The binder covers a surface of the UPF0102 protein DEF06_01365, from Eubacteriales, made up of one face of a helix and the neighboring strands and loops. The surface mixes exposed hydrophobic side chains with several arginines, and the binder is a 63-residue miniprotein with two helices. All structures and binding changes described here are computed, not measured.

Target sequence: MTADGRFETGRRGEAAASERYLRDGYEILERNWRWRRTGEIDLVAYHRARGILVICEVKTRRAEPLARPCEAVNFKKRRRLRTLAQIYLLQSGFQNTADVRFDVAEAILEDDGEITLHLIEDAF

Starting binder: RRRRRRIRRLRRIVVPILRLAIRLGKEVFDDARFSSGDDRFYYFYESILEFLADILFFLRRFR

This is the structural model for those sequences.
Amino acid sequence: MTADGRFETGRRGEAAASERYLRDGYEILERNWRWRRTGEIDLVAYHRARGILVICEVKTRRAEPLARPCEAVNFKKRRRLRTLAQIYLLQSGFQNTADVRFDVAEAILEDDGEITLHLIEDAF
Amino acid sequence: RRRRRRIRRLRRIVVPILRLAIRLGKEVFDDARFSSGDDRFYYFYESILEFLADILFFLRRFR
């Protein structure tokens, strides 16, 4: 797979995750939100009625003949996302008012071109 | 009830410190007059942010 193919596959996975959150009543606040050299949050979603802010890590892969467990977000990445989330909260004005939830969305690109999304809410 | 009050008090201390750290980072690392070639200062700064964020994350788990 070329670098362009991996980029496009990743974009499709993030779009699928966004559509899932929109269907579930969330609004999308940020896509690929980057802060300095510290890192990037793939997706920030917010459920206004429930007061839940979601930091979502999107993992995109192609379908495989054998089922594989979704790879866990490692400790260093989890810590990085928590740091980024706190910075986002302070800069966005949510710092004291929203419950924060960290999700992992696994986007599987099927052979027919469709995406199957597996959302792991409150993953860490 | 006593635990919730202590948690709120600790948050009131840590949040302003994190906000200050973010502001200082903007002044230090966004200013073109300061070299971007010394990654050691940025990694130390990042460690401070991570420490403060860890505290805030821990406090949310016990709310």

Replacements are always in the binder, and each mutant is made from, and compared with, the best design so far.

## Mutant 1

Y42F+Y45K+R63K alters the second helix and the C-terminus. Binder Tyr42 lies against target Arg37 and hydrogen-bonds to Arg37 and Thr38, Tyr45 rests on target Trp35, and Arg63 pairs with target Asp99. The predicted verdict on binding: greatly worsened. No reliable binding mode emerges, so the cause is open, although a lost hydroxyl and a lost aromatic ring are both candidates.

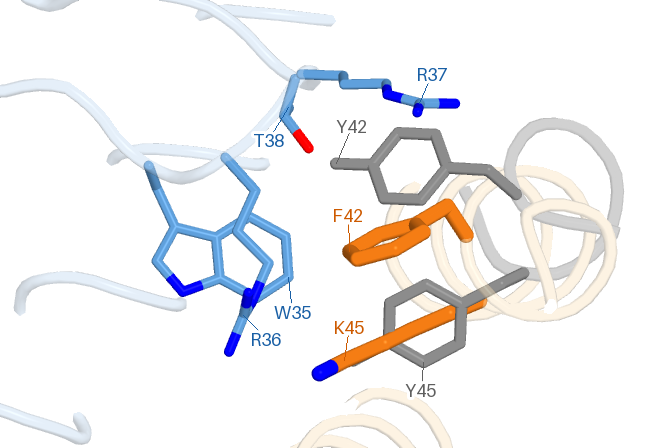
Y42F and Y45K near target Trp35, Arg36, Arg37 and Thr38, with old side chains gray, new ones orange and target residues blue. Each close-up shows one of several predicted models, with close polar atoms joined by dashes; the discussion ignores those that don't recur across predictions.

## Mutant 2

Y42F+Y45R replaces the same tyrosines, which face target Trp35, Arg37 and Thr38, but leaves binder Arg63 alone. For binding to the target, the pair is predicted to be very harmful. The binder again cannot be placed reliably, so the tyrosine replacements suffice without R63K. Adding positive charge near the target's arginines may contribute.

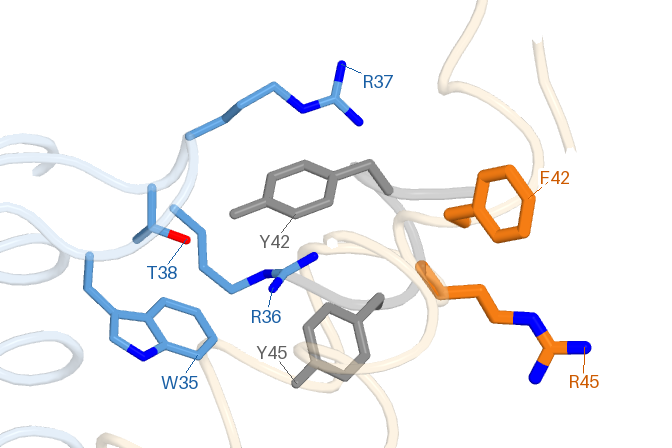
Y42F and Y45R, laid onto the earlier design's pose, near target Trp35, Arg36, Arg37 and Thr38.

## Mutant 3

R1N+P16S changes the binder's N-terminus and a proline in its first helix, neither in steady contact with the target. Calculations indicate that the pair favors complex formation, and it is carried forward. The new residues also stay off the target, while binder Arg19 gains contact with target Leu90 and binder Arg60 eases away from target Val100. Removing a helix-disrupting proline may help, but the contacts do not establish this.

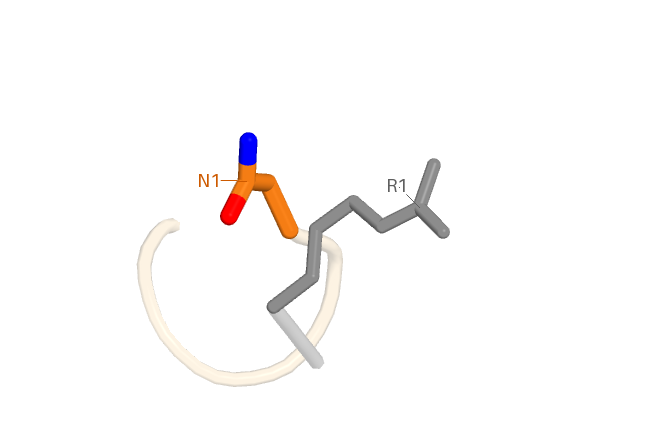
R1N, with the old binder laid onto the new pose and no target residue close enough to draw.

## Mutant 4

Y45T+R60L replaces binder Tyr45, which rests on target Trp35, and Arg60, which now only grazes target Ala98, Asp99 and Val100. The modelled association is strongly disfavored relative to the best design so far. No dependable complex is obtained. All the mutants that lose their binding mode lack Tyr45, which suggests that it matters, though it is never replaced alone.

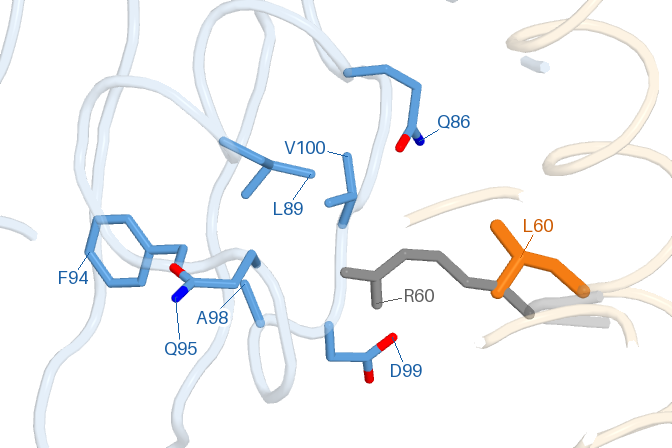
R60L near target Gln86, Leu89, Gln95, Ala98, Asp99 and Val100.

## Mutant 5

Y42W+E50D enlarges binder Tyr42, which lies on target Arg36 and Arg37 and hydrogen-bonds to Arg37 and Thr38. It also shortens Glu50, which pairs with target Arg79 and Arg80 and touches Thr83. The predicted complex is likely no different in strength, and the mutant is not kept. Trp42 retains the packing without the hydrogen bonds, while Asp50 still pairs with Arg80 and hydrogen-bonds to Thr83. Binder Arg19 and Tyr45 lose their contacts, so gains and losses may cancel.

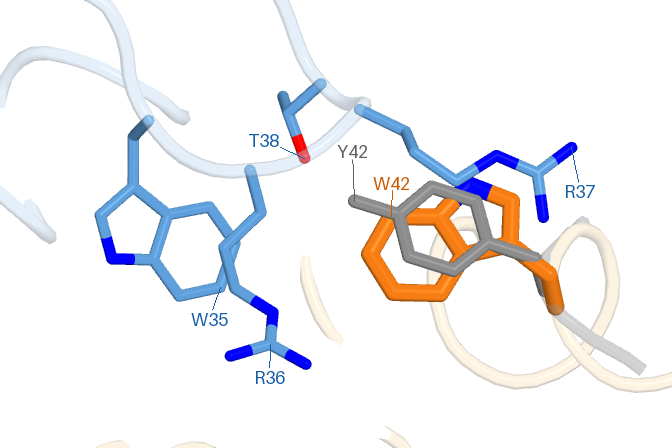
Y42W beside target Trp35, Arg36, Arg37 and Thr38.

## Mutant 6

L18F replaces a leucine of the binder's first helix that touches target Leu90. With this replacement, the complex is expected to be more stable, and Phe18 is carried forward. The ring spans Gln86, Ile87 and Leu90 on the target helix. Binder Phe57 also gains contact with target Ala85, Gln86 and Val100, although binder Arg19 and Ala53 lose their contacts with Leu90 and Gln86, respectively. The broader side chain probably covers this largely hydrophobic patch more fully.

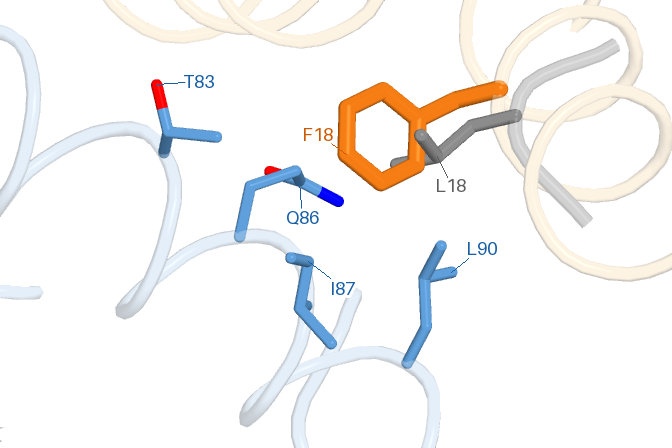
L18F beside target Thr83, Gln86, Ile87 and Leu90.

## Mutant 7

F29Y adds a hydroxyl to binder Phe29, which sits in the first helix and lightly brushes target Arg36. The computed verdict on binding: worsened. Tyr29 has no steady target contact, and binder Tyr42 loses its hydrogen bond to the backbone of target Arg37. The hydroxyl may disturb how the binder settles against this loop.

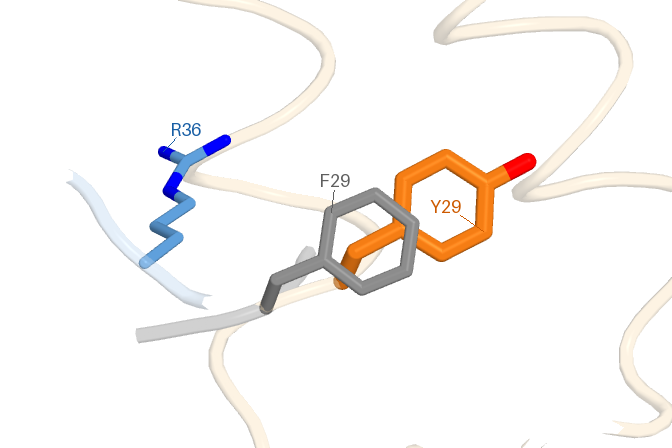
F29Y near target Arg36.

## Mutant 8

R19S+E46A+L56F alters both helices. Binder Arg19 grazes target Leu90, Glu46 packs against and hydrogen-bonds to target Thr38, and Leu56 touches target Gln86. For binding, the combination is predicted to be very harmful. Ser19 touches Leu90 and Phe56 stays on Gln86, but Ala46 hardly reaches Thr38, and binder Arg60 loses a hydrogen bond to the backbone of target Gln95. Poorer coverage of Thr38 or crowding by the new ring could be responsible.

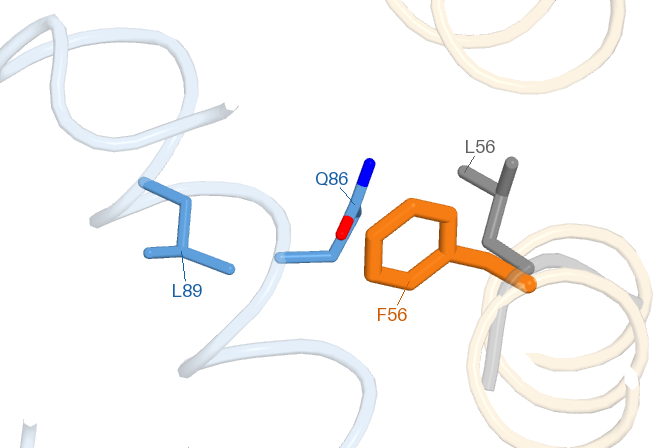
L56F beside target Gln86 and Leu89.

## Mutant 9

R19Q+I22L changes binder Arg19, at the edge of target Leu90, and Ile22, which contacts target Trp35 and Ile87. Calculations indicate that the pair favors complex formation, and both replacements are kept. Gln19 settles against Leu90, while Leu22 has the same partners as the isoleucine. Leucine may fit better or stabilize the helix, and a neutral residue may suit Leu90, but their contributions are not separated.

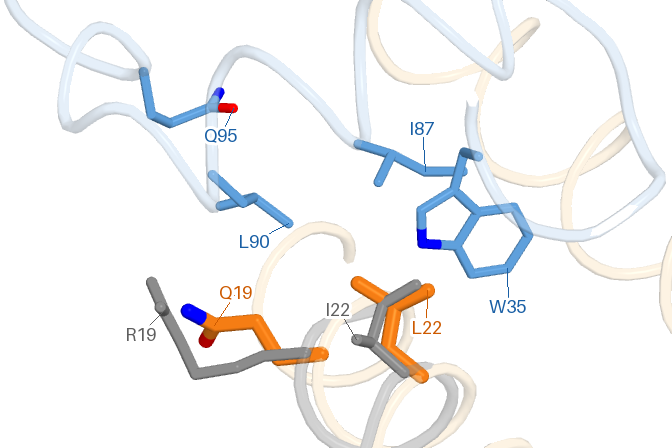
I22L and R19Q near target Trp35, Ile87, Leu90 and Gln95.

## Mutant 10

R11H+A32E+Y42W changes binder Arg11 in the first helix and Ala32 in the connecting loop, both without steady target contacts, along with Tyr42, which lies on target Arg36 and Arg37 and hydrogen-bonds to Thr38. The modelled association is favored over the best design so far, and all three replacements are carried forward.

Trp42 gives up the hydrogen bonds but extends its packing to target Trp35. His11 grazes target Gln95, and Glu32 makes no steady contact. Binder Val15, Ala53 and Phe57 gain contacts with target Gln95, Arg82 and Leu89, respectively. The larger ring and the reduced positive charge may both help, but Y42W brought no net gain in mutant 5 and cannot be credited alone.

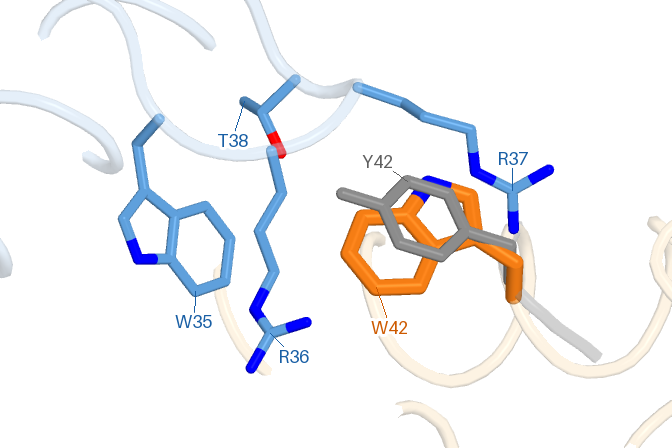
Y42W against target Trp35, Arg36, Arg37 and Thr38.

## Mutant 11

F18L+L22I+D54Y restores the starting residues at binder Phe18, which covers target Gln86, Ile87 and Leu90, and Leu22, which contacts target Trp35 and Ile87. It also replaces Asp54, which forms salt bridges with target Arg79 and Arg82. The predicted complex is likely looser. Leu18 reaches only Leu90, Ile22 keeps its partners, and Tyr54 has no steady contact. Binder Phe57 also loses target Leu89. Shrinking position 18 plausibly contributes, consistent with mutant 6.

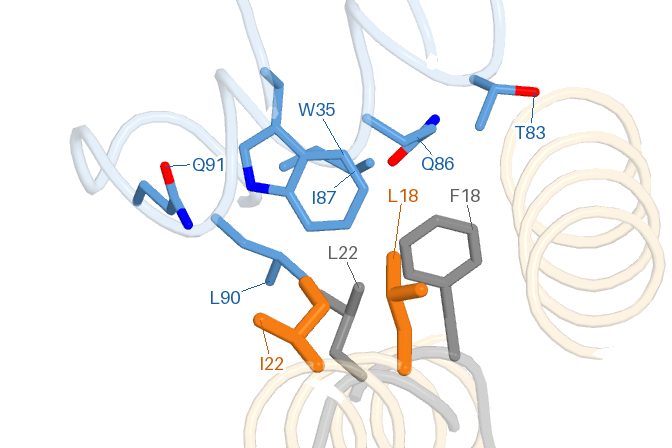
L22I and F18L near target Trp35, Gln86, Ile87 and Leu90.

## Mutant 12

E46D+R61L shortens binder Glu46, which packs against and hydrogen-bonds to target Thr38, and replaces Arg61, which skims target Phe124. With these replacements, the complex is expected to be less stable. Neither new residue keeps a steady contact. The salt bridges from binder Asp30 and Asp39 to target Arg36 and Arg37 disappear, as does the contact between binder Trp42 and target Trp35. Aspartate may be too short to reach Thr38, loosening this whole region.

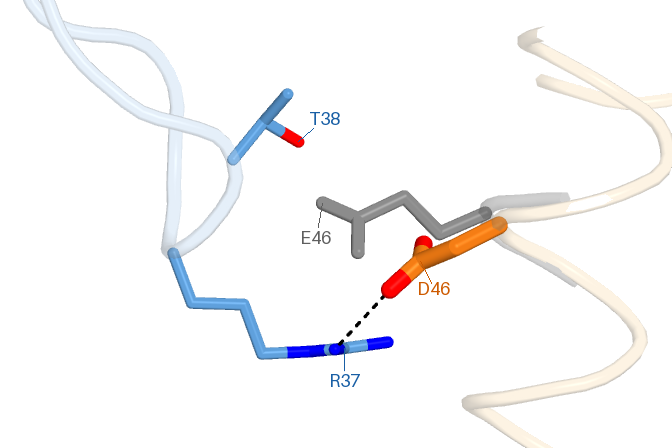
E46D near target Arg37 and Thr38.

## Mutant 13

F18Y+Q19R adds a hydroxyl to binder Phe18, over target Gln86, Ile87 and Leu90, and returns Gln19, on target Leu90, to arginine. The predicted verdict on binding: steady, and the mutant is not kept. Both new residues retain these partners. This suggests that either ring serves at position 18 and that glutamine is not essential at 19.

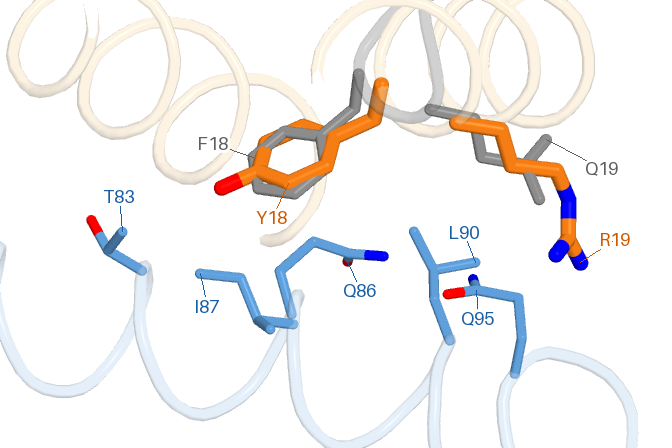
F18Y and Q19R near target Gln86, Ile87, Leu90 and Gln95.

## Mutant 14

E50Q removes the charge from binder Glu50, which now lies against target Arg79. For binding, it is predicted to be inconsequential, and it is not kept. Gln50 only grazes target Arg79, Arg80 and Thr83, and binder Phe57 loses contact with target Leu89. The charge at position 50 apparently adds little in this design.

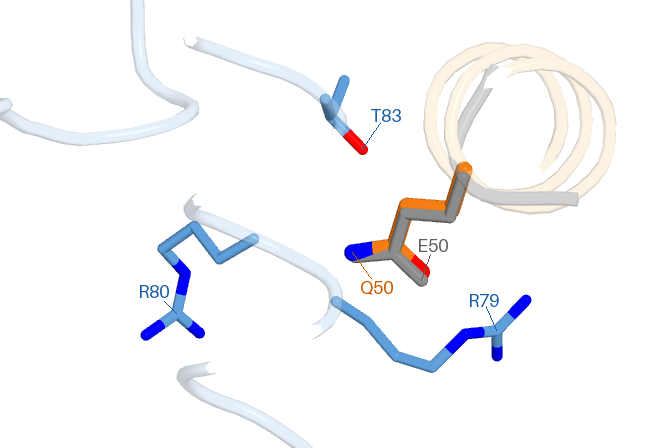
E50Q near target Arg79, Arg80 and Thr83.

## Mutant 15

F44I+E46I replaces binder Phe44, which has no steady target contact, and Glu46, the hydrogen-bond partner of target Thr38. Calculations indicate that the pair is neutral toward complex formation, and it is not kept. Ile44 stays off the target, while Ile46 packs against Thr38 without a hydrogen bond. Together with the alanine and aspartate mutants, this suggests that contact with Thr38 matters more than charge.

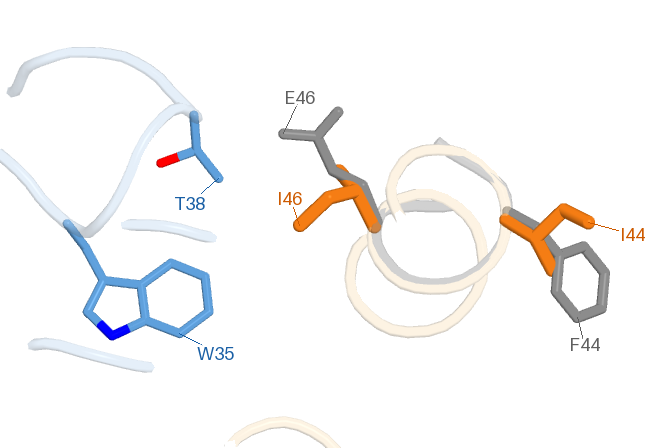
E46I and F44I near target Trp35 and Thr38.

## Mutant 16

E50G+D54S removes the acidic groups of binder Glu50, on target Arg79, and Asp54, paired with target Arg79 and Arg82. The modelled association is on par with the best design so far, which is retained. The small residues make only glancing contacts, and binder Ala53 loses target Thr83. These salt bridges seem dispensable, perhaps because exposed charges are well solvated anyway. Their loss alone is therefore unlikely to explain mutant 11.

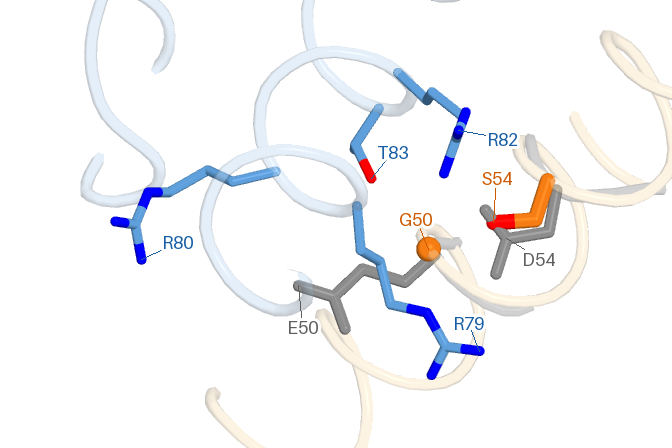
E50G and D54S near target Arg79, Arg80, Arg82 and Thr83.

## The resulting design

The best design overall is mutant 10, which carries R1N+R11H+P16S+L18F+R19Q+I22L+A32E+Y42W. It has a confidently modelled interface and is predicted to bind far better than the starting binder.

Final binder: NRRRRRIRRLHRIVVSIFQLALRLGKEVFDDERFSSGDDRFWYFYESILEFLADILFFLRRFR

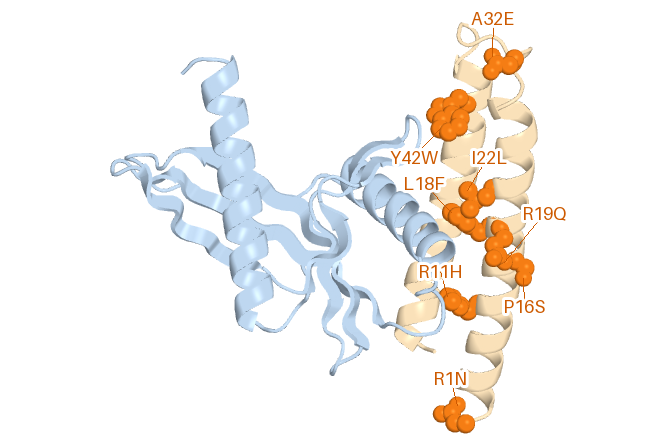
The final complex, with the target pale blue, the binder pale orange and side chains that differ from the start as orange spheres.

## What the target wants

The predictions favor broad packing across the target helix and Trp35. The best-supported preference is an aromatic ring at binder position 18, over target Gln86, Ile87 and Leu90. In the best design, binder Leu22 and Leu49 cover target Trp35, and Trp42 extends from it to Arg36 and Arg37. Binder Phe57, never replaced, spans the target helix and the strand residues Val100 and Phe102.

Binder position 46 appears to need a side chain that reaches target Thr38, whether glutamate or isoleucine. Binder Asp30 and Asp39 complement target Arg36 and Arg37, though neither is tested directly, whereas the acids at binder positions 50 and 54 appear optional.

The predictions disfavor tyrosine at binder position 29. With less certainty, because these changes come in combinations, they also disfavor replacing Tyr45, placing alanine or aspartate at 46, and introducing Phe56 or Leu60.